Fitting an antibody to chorismate mutase

The antibody in this study covered a patch of Burkholderia chorismate mutase with two parts: a proline-containing loop leading into a helix, and the face of a second helix near the end of the chain. Together they offered exposed backbone, hydrophobic side chains and a scattering of charges. All structures and binding effects described here were predicted by computation, and none was measured.

The target sequence: MSLNNLRQRIDALDDEIIERLGARLDLVREVAVLKQQSATPVMQPGRVDEVKARCRARGAPLELRGEFVDALYDLIIGEACRIEYEAMSGNE

The starting antibody Fv: VH: QVQLVQSGAEVKKPGASVKVSCKAFGYTFTKHYMHWVRQAPGQGLEWVGWINPNSGGTNYAQKFQGRVTMTRDTSISTAYMELSRLRSDDTAVYYCARSSDRSPAMEIWGQGTMVTVSS VL: DIQMTQSPSSVSASVGDRVTIACRASESVYYGGNWYQQRPGKAPQLLIYANDYLASGVPSRFSGSGSGTDFTLTINSLQPEDFATYYCQQDWKSPYTFGGGTKLEIK

Modelled complex:
């Protein structure tokens, strides 16, 4: 198995990761609309901790380091919050 | 109008327990988390924990784990904080505070309850 | 626990001045930065949430800025009622820690 073959397989996996993140953000955009219609808070206390704990547990059998999953999901949730807060301030 | 009204001042001896109440008015009690924050005389603010009034789920700062219990009674829109095995450095004003409509930030605060622990 | 370090611990200023208070988190708190005002003998009041969003009823002379680890509260054209203690706080990761406070005094 060549190094070039492994690089191509990694590139394909990266494409899938990006696609999944995009799909997740599309759902966040739909959630933002529903929250505005129902006057629901962008973020509840403890929600960030809850999501990170769930994802940390899901990553453990895959040998993903907990610190790595925590940092990854801080970035993902942060971007979701950006989208939701901007949607909130764009509507009056 | 949205308001949180707390129980009155308490004087306790070391080793005792105290239970502070916080009654909510003017909003749906189960829609917002309730935080508890304390402030020792002349000192800053210290977060104690939160309770989700809908589920009863709680989260406590590690410093208070094992000594604090937060509960609620949804039938009377009231949250409670009980702190056990009191010591003199628990002397503080204890506030309840409701999360905001937009974020976890503490938007509505009770008037505070002074708890004095002295021998 | 995320430490919130406020500076300065106190500020002397005059009515009409512009004052800036800084807060630094020991790790990124993303959109979880908040600011509170506490007048003597009163409960705290929320000024700023989610880093730079003004809370309802708060005068526009207050503004928040910053992201990640570095946050700033700015008060433009100080008024007599603004002489109080100010606290930053993060609500991204439990426990929801406060800064040590900044006492704003009349010069």
């Amino acid at each position: 198995m060549s190094l070039n073959n492994l690089r191509q397989r990694i590139d394909a996996l990266d494409d899938e990761i990006i696609e999944r993140l995009g799909a997740r953000l599309d759902l966040v955009r739909e959630v933002a609309v529903l929250k505005q219609q129902s006057a629901t808070p962008v973020m509840q206390p403890g929600r960030v901790d809850e999501v990170k704990a769930r994802c940390r547990a899901r990553g453990a059998p895959l040998e993903l380091r907990g610190e790595f999953v925590d940092a990854l999901y801080d970035l993902i949730i942060g971007e979701a919050c950006r989208i939701e807060y901007e949607a909130m301030s764009g509507n009056e | 109008q949205v308001q949180l009204v707390q129980s009155g001042a308490e004087v306790k001896k070391p080793g005792a327990s105290v239970k502070v109440s916080c009654k909510a008015f003017g909003y749906t009690f189960t829609k917002h988390y309730m935080h508890w924050v304390r402030q020792a005389p002349g000192q800053g603010l210290e977060w104690v924990g939160w309770i989700n009034p809908n589920s009863g789920g709680t989260n406590y700062a590690q410093k208070f784990q094992g000594r604090v219990t937060m509960t609620r009674d949804t039938s009377i829109s009231t949250a409670y904080m009980e702190l056990s095995r009191l010591r003199s450095d628990d002397t503080a004003v204890y506030y309840c505070a409701r999360s905001s409509d937009r974020s976890p930030a503490m938007e509505i605060w009770g008037q505070g309850t002074m708890v004095t622990v002295s021998s | 626990d995320i430490q919130m370090t406020q500076s300065p611990s106190s500020v002397s200023a005059s009515v009409g001045d512009r004052v800036t208070i800084a807060c630094r988190a020991s790790e990124s708190v993303y959109y979880g930065g908040n600011w509170y005002q506490q007048r003597p003998g009163k409960a705290p009041q929320l000024l700023i949430y989610a880093n730079d969003y003004l809370a309802s009823g708060v005068p526009s002379r207050f503004s928040g800025s910053g992201s990640g680890t570095d946050f700033t509260l700015t008060i433009n054209s100080l008024q007599p009622e603004d002489f109080a203690t100010y606290y930053c706080q993060q609500d991204w990761k439990s426990p929801y820690t406060f800064g040590g406070g900044t006492k704003l005094e009349i010069k």

Residues are numbered sequentially along each chain, without an antibody numbering scheme. Antibody residues are marked heavy or light, and all others belong to the target. At the start, the heavy chain sat mostly on the loop around P45, while the light chain ran along the helix from D74 to M88 and also reached G46, V48 and D49. In each trial, a script made one substitution in the best design so far, called the baseline.

Trial 1 made light W92H in CDR-L3. The tryptophan lay against V48, I77, G78 and C81 and formed a hydrogen bond with D74. Predicted affinity fell sharply, and the starting design remained the baseline. The variant could not be placed reliably on the target. Histidine can also donate a hydrogen bond, but its smaller, more polar ring probably could not cover this broad, mostly nonpolar patch.

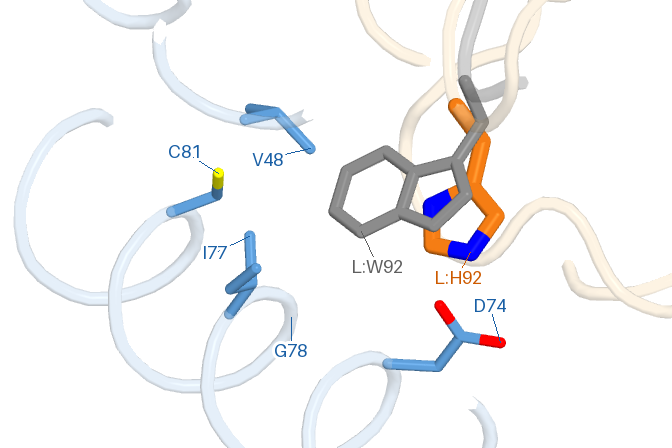
Light W92H beside target V48, D74, I77, G78 and C81, with the old side chain in gray, the new one in orange and target residues in blue. Throughout, dashed lines are the polar contacts of just the one model drawn; a bond that most other predictions lack is treated as absent in the text.

Trial 2 tested light Y53K in CDR-L2, where the tyrosine rested on Y85 and M88. Predicted affinity was about the same, so the substitution was not kept. Lysine still touched Y85 but lost M88, and light Y30 gained a contact with G78. The long hydrocarbon stem of lysine may have stood in for part of the ring.

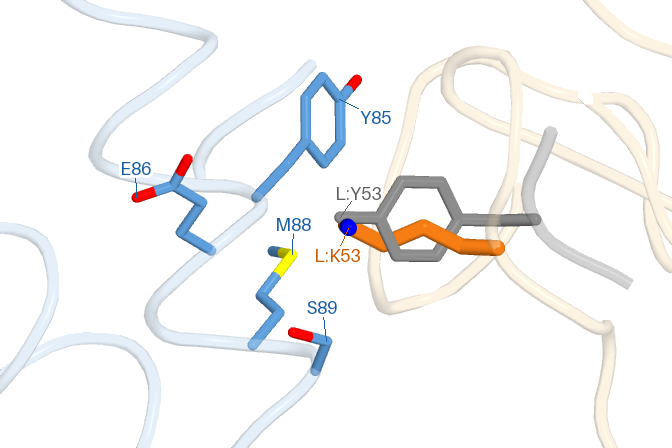
Light Y53K with target Y85, E86, M88 and S89.

In trial 3, heavy P104I replaced a CDR-H3 proline that nestled against M43, Q44 and P45 of the target loop. Predicted affinity was far lower, and the baseline stood. No dependable model of the complex emerged. Proline is compact and restricts its own backbone, so isoleucine may have disturbed both the local fit and the shape of CDR-H3.

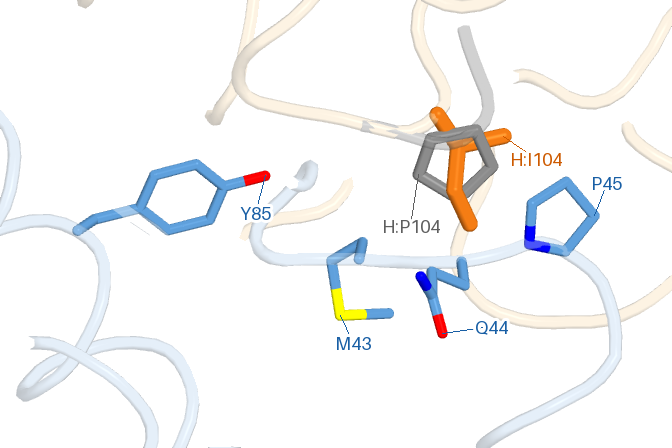
Heavy P104I with target M43, Q44, P45 and Y85.

Trial 4 introduced heavy S99K at a CDR-H3 serine that touched P45. Predicted affinity fell steeply, and serine stayed. The binding arrangement was too uncertain to read new contacts from it. A plausible explanation is that a long, charged side chain had no room so close to the target's proline.

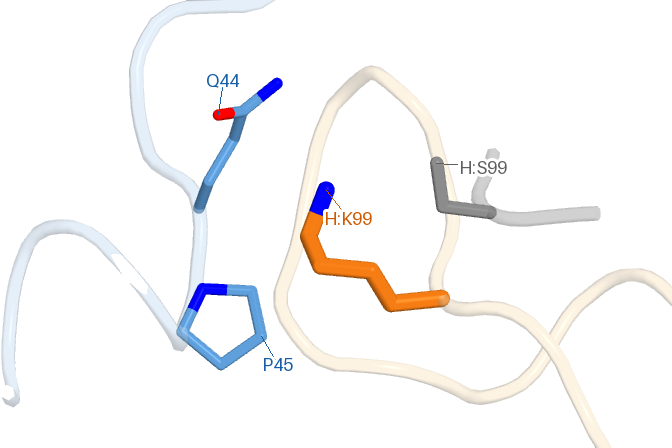
Heavy S99K with target Q44 and P45.

Trial 5 made light Y31M in CDR-L1, whose tyrosine lay across G78, C81, R82 and Y85 on the helix. Predicted affinity rose, and this variant became the baseline. Methionine kept the contacts with C81, R82 and Y85, though not G78. Since it gained no new partners, the benefit may have come from a flexible, nonpolar chain following the helix surface more comfortably than a rigid ring.

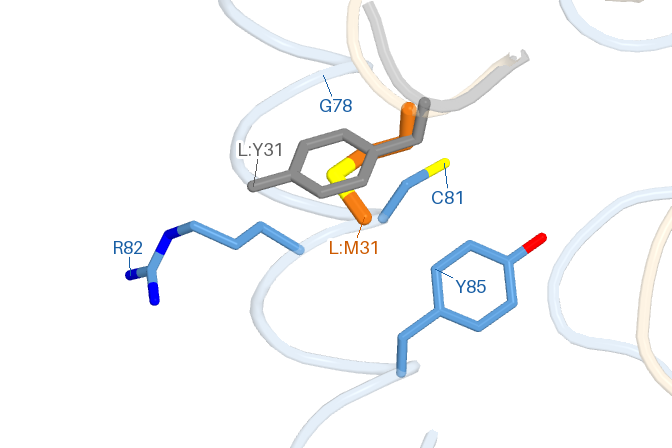
Light Y31M with target G78, C81, R82 and Y85.

Next door, trial 6 tested light Y30K. In the new baseline this tyrosine touched D74, L75 and G78. The variant had much lower predicted affinity and was dropped. Lysine might have seemed a natural partner for the acidic D74, but there was no trustworthy bound structure to show such a pairing or explain the loss. A nearby opposite charge was evidently not enough.

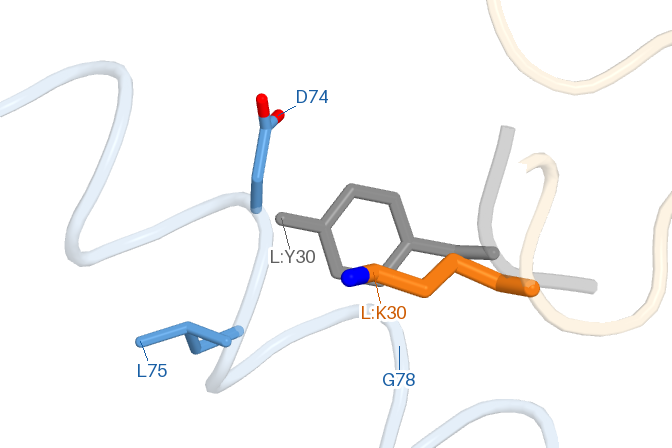
Light Y30K with target D74, L75 and G78.

Trial 7 brought heavy R102K to CDR-H3. The arginine leaned on M88, while its backbone formed a hydrogen bond with the backbone of V42. Predicted affinity was higher, and the substitution was carried forward. Lysine preserved both interactions and added a salt bridge to E92, the last residue of the target. Elsewhere, light Y53 gained a hydrogen bond to the backbone of E86. Either new interaction could have contributed, although a salt bridge to a potentially mobile chain end deserves caution.

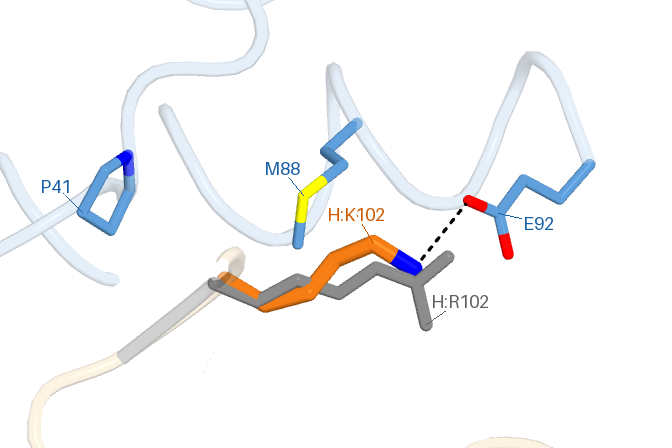
Heavy R102K with target P41, M88 and E92.

In trial 8, heavy Y33F removed the hydroxyl from a CDR-H1 tyrosine that sat against Q44 and P45. Predicted affinity held roughly steady, and the baseline kept its tyrosine. Phenylalanine touched the same residues, suggesting that the ring did the work here.

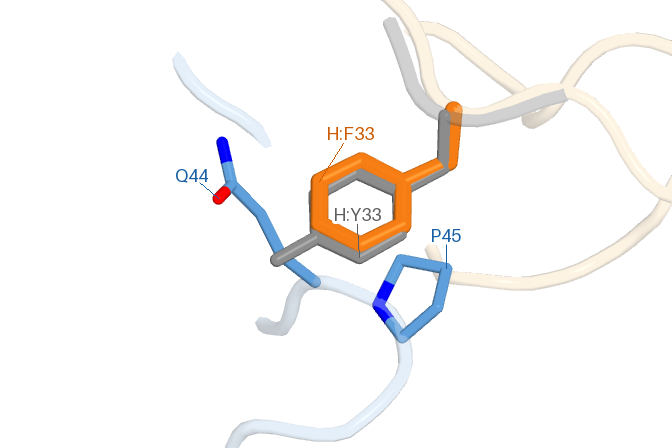
Heavy Y33F with target Q44 and P45.

Trial 9 made heavy P104Y, at the proline facing M43, Q44 and P45. A large fall in predicted affinity left the baseline unchanged. Tyrosine still contacted that stretch, and heavy K102 gained packing against E92. However, heavy K102 lost its backbone hydrogen bond to V42, heavy H35 lost P45, and light W92 lost V48. The bulky ring appeared to keep its own contacts by displacing other parts of the interface.

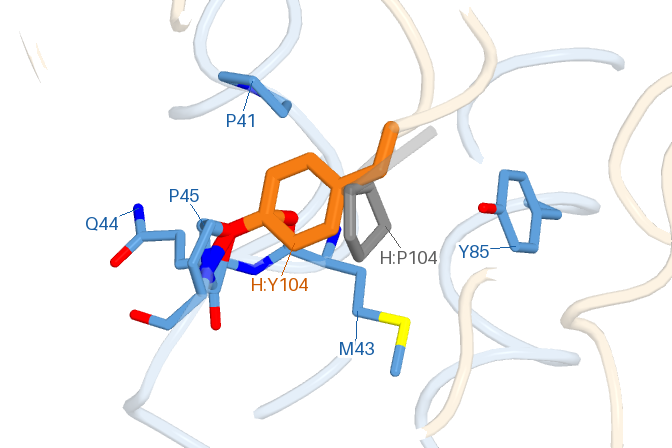
Heavy P104Y with target P41, M43, Q44, P45 and Y85.

Trial 10 tested light Y30A, again replacing the tyrosine that met D74, L75 and G78. Predicted affinity rose, and alanine joined the baseline. It only grazed D74 and G78, but the neighboring light M31 now reached G78. Removing the ring may have let CDR-L1 settle closer to the helix. That would also fit the poor result with lysine, which removed the ring but put a long, charged chain in its place.

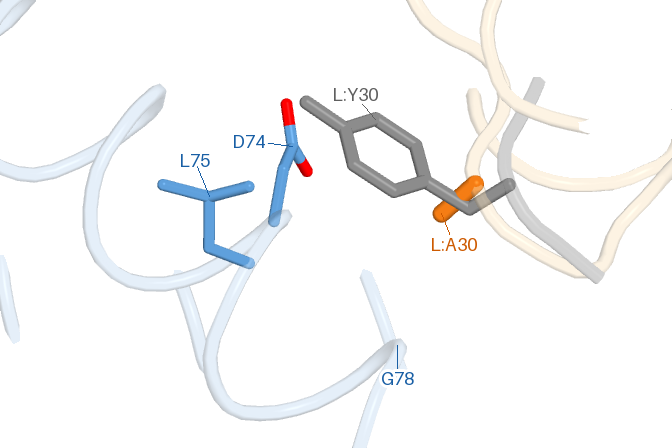
Light Y30A with target D74, L75 and G78.

Trial 11 made light K93S in CDR-L3, where the lysine just brushed D49. There was little change in predicted affinity, and lysine was retained. Serine made a similarly faint contact with D49, so the positive charge probably contributed little despite the nearby acid.

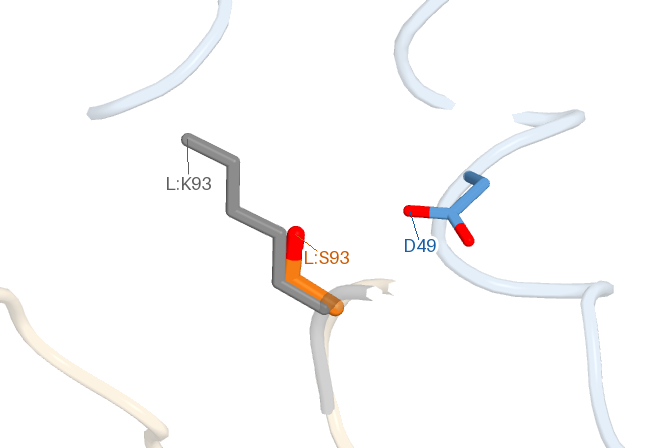
Light K93S with target D49.

Trial 12 repeated heavy Y33F on the updated baseline, in which the tyrosine touched only P45. Predicted affinity again stayed level, and the substitution was not adopted. Phenylalanine contacted Q44 as well as P45, but the extra contact brought no clear benefit. The hydroxyl seemed dispensable in both settings.

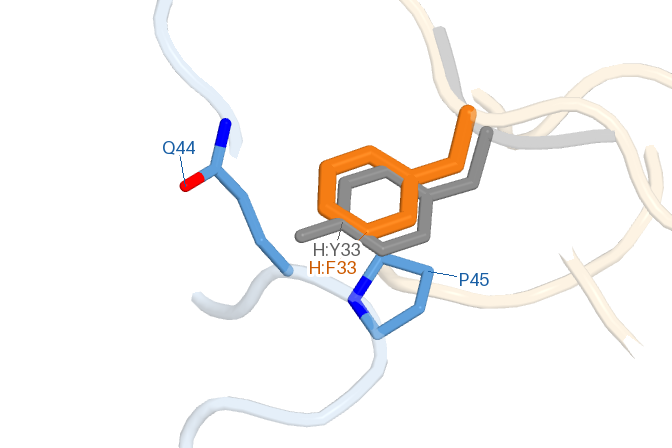
Heavy Y33F beside target Q44 and P45.

In trial 13, light M31Y restored the original residue where methionine now covered G78, C81, R82 and Y85. Predicted affinity was lower, so methionine stayed. The tyrosine reached G78 and R82 but missed C81 and Y85, which may explain the loss. Methionine was thus preferred whether its neighbor at light position 30 was tyrosine or alanine.

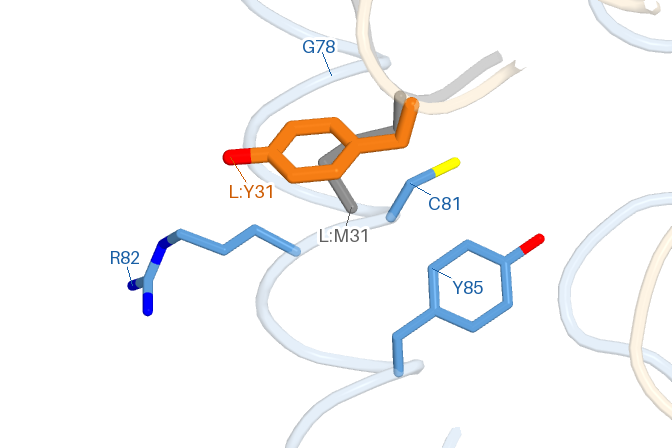
Light M31Y with target G78, C81, R82 and Y85.

Trial 14 introduced light K93Y at the lysine that skimmed D49. Predicted affinity fell a long way, and the variant was set aside. The tyrosine lay against target K52 instead, a change that does not by itself explain the result. Because serine had been tolerated, trouble accommodating the ring seems a likelier cause than loss of the charge.

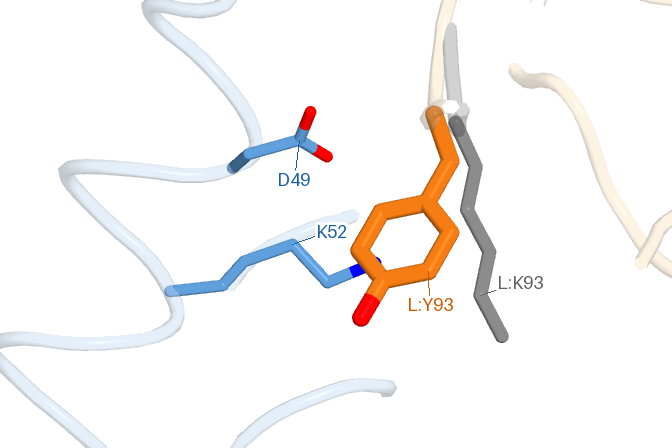
Light K93Y with target D49 and K52.

Trial 15 tested light A50I in CDR-L2, where the alanine sat against Y85. With isoleucine, predicted affinity was much lower, and the baseline kept alanine. The new side chain still touched Y85, but light Y49, a framework residue, lost its own contact with that ring. Heavy P104 also lost Q44, while heavy K102 gained a backbone hydrogen bond with M43. The branched side chain probably crowded Y85 and shifted how the antibody sat.

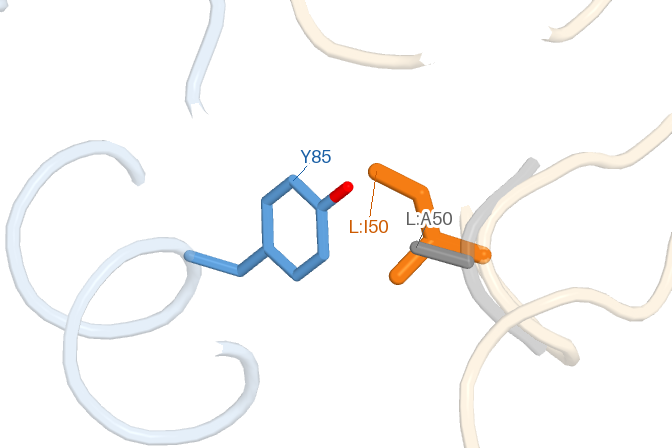
Light A50I with target Y85.

Trial 16 made heavy P104D at the proline lying along M43, Q44 and P45. Predicted affinity fell heavily, and proline remained. The complex could not be modelled with confidence. Burying a charge may have been costly, but isoleucine and tyrosine had also fared badly, so the shared problem was more likely the loss of proline's compact shape and backbone constraint.

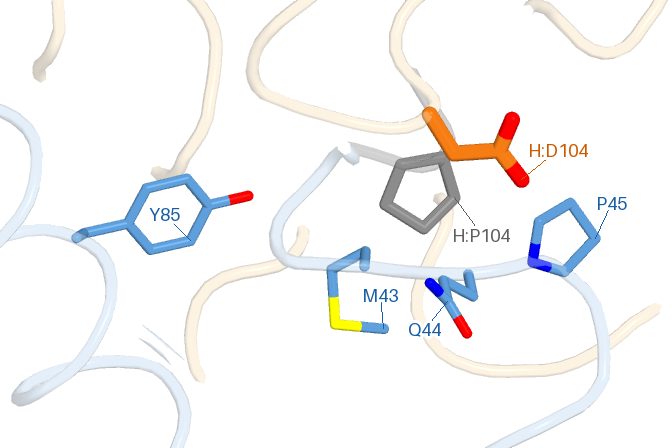
Heavy P104D with target M43, Q44, P45 and Y85.

In trial 17, light Y53G replaced a tyrosine that by then contacted Y85 and S89 and formed a hydrogen bond with the backbone of E86. Predicted affinity was far lower, and the baseline did not change. The variant's position on the target was left unresolved. Lysine, tolerated on an earlier baseline, could still reach Y85, whereas glycine offered no side chain and may also have loosened CDR-L2.

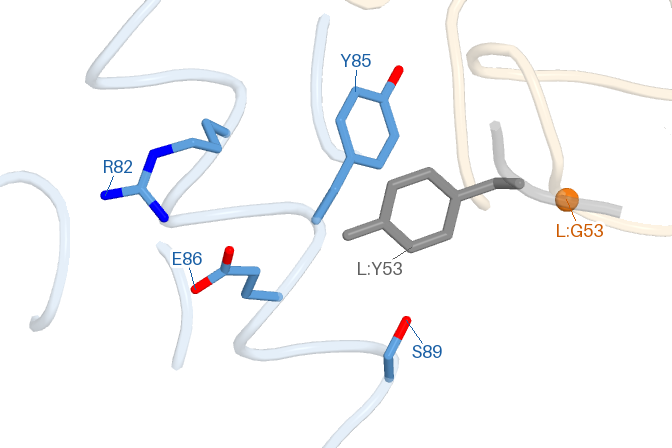
Light Y53G with target R82, Y85, E86 and S89.

The best design overall combined heavy R102K with light Y30A/Y31M. Its predicted affinity was far higher than that of the starting antibody, and its interface was modelled with moderate confidence. The salt bridge to target E92 did not appear in this model, so it remains an uncertain explanation for the gain from heavy R102K.

The final sequence: VH: QVQLVQSGAEVKKPGASVKVSCKAFGYTFTKHYMHWVRQAPGQGLEWVGWINPNSGGTNYAQKFQGRVTMTRDTSISTAYMELSRLRSDDTAVYYCARSSDKSPAMEIWGQGTMVTVSS VL: DIQMTQSPSSVSASVGDRVTIACRASESVAMGGNWYQQRPGKAPQLLIYANDYLASGVPSRFSGSGSGTDFTLTINSLQPEDFATYYCQQDWKSPYTFGGGTKLEIK

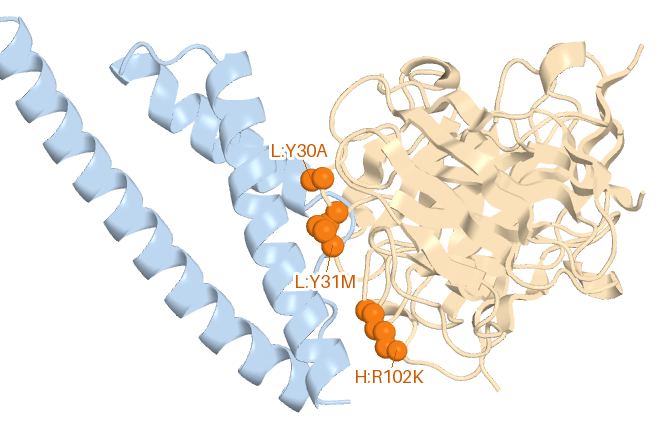
The whole final complex, with the target in pale blue, the antibody in pale orange and the side chains that differ from the start as orange spheres.

On the target's loop, the predictions favored a close, compact fit. That meant proline at heavy 104 against M43 to P45, serine over lysine at heavy 99, and either tyrosine or phenylalanine at heavy 33. Lysine was preferred to arginine at heavy 102, with its backbone bonded to V42. Heavy H35 and heavy W50 also touched P45, and light S94 and light Y96 formed hydrogen bonds with D49 and G46 respectively, though none of these was varied.

Along the helix, the predictions favored tryptophan at light 92 to span the nonpolar patch and bond with D74, and a flexible methionine at light 31 beside a small alanine at light 30. Around Y85, they favored alanine at light 50 and a side chain at light 53 long enough to reach the ring. The changes to avoid were replacing heavy P104, shrinking light W92, stripping light 53 to glycine, putting lysine at heavy 99 or light 30, and adding a branched chain at light 50 or an aromatic ring at light 93.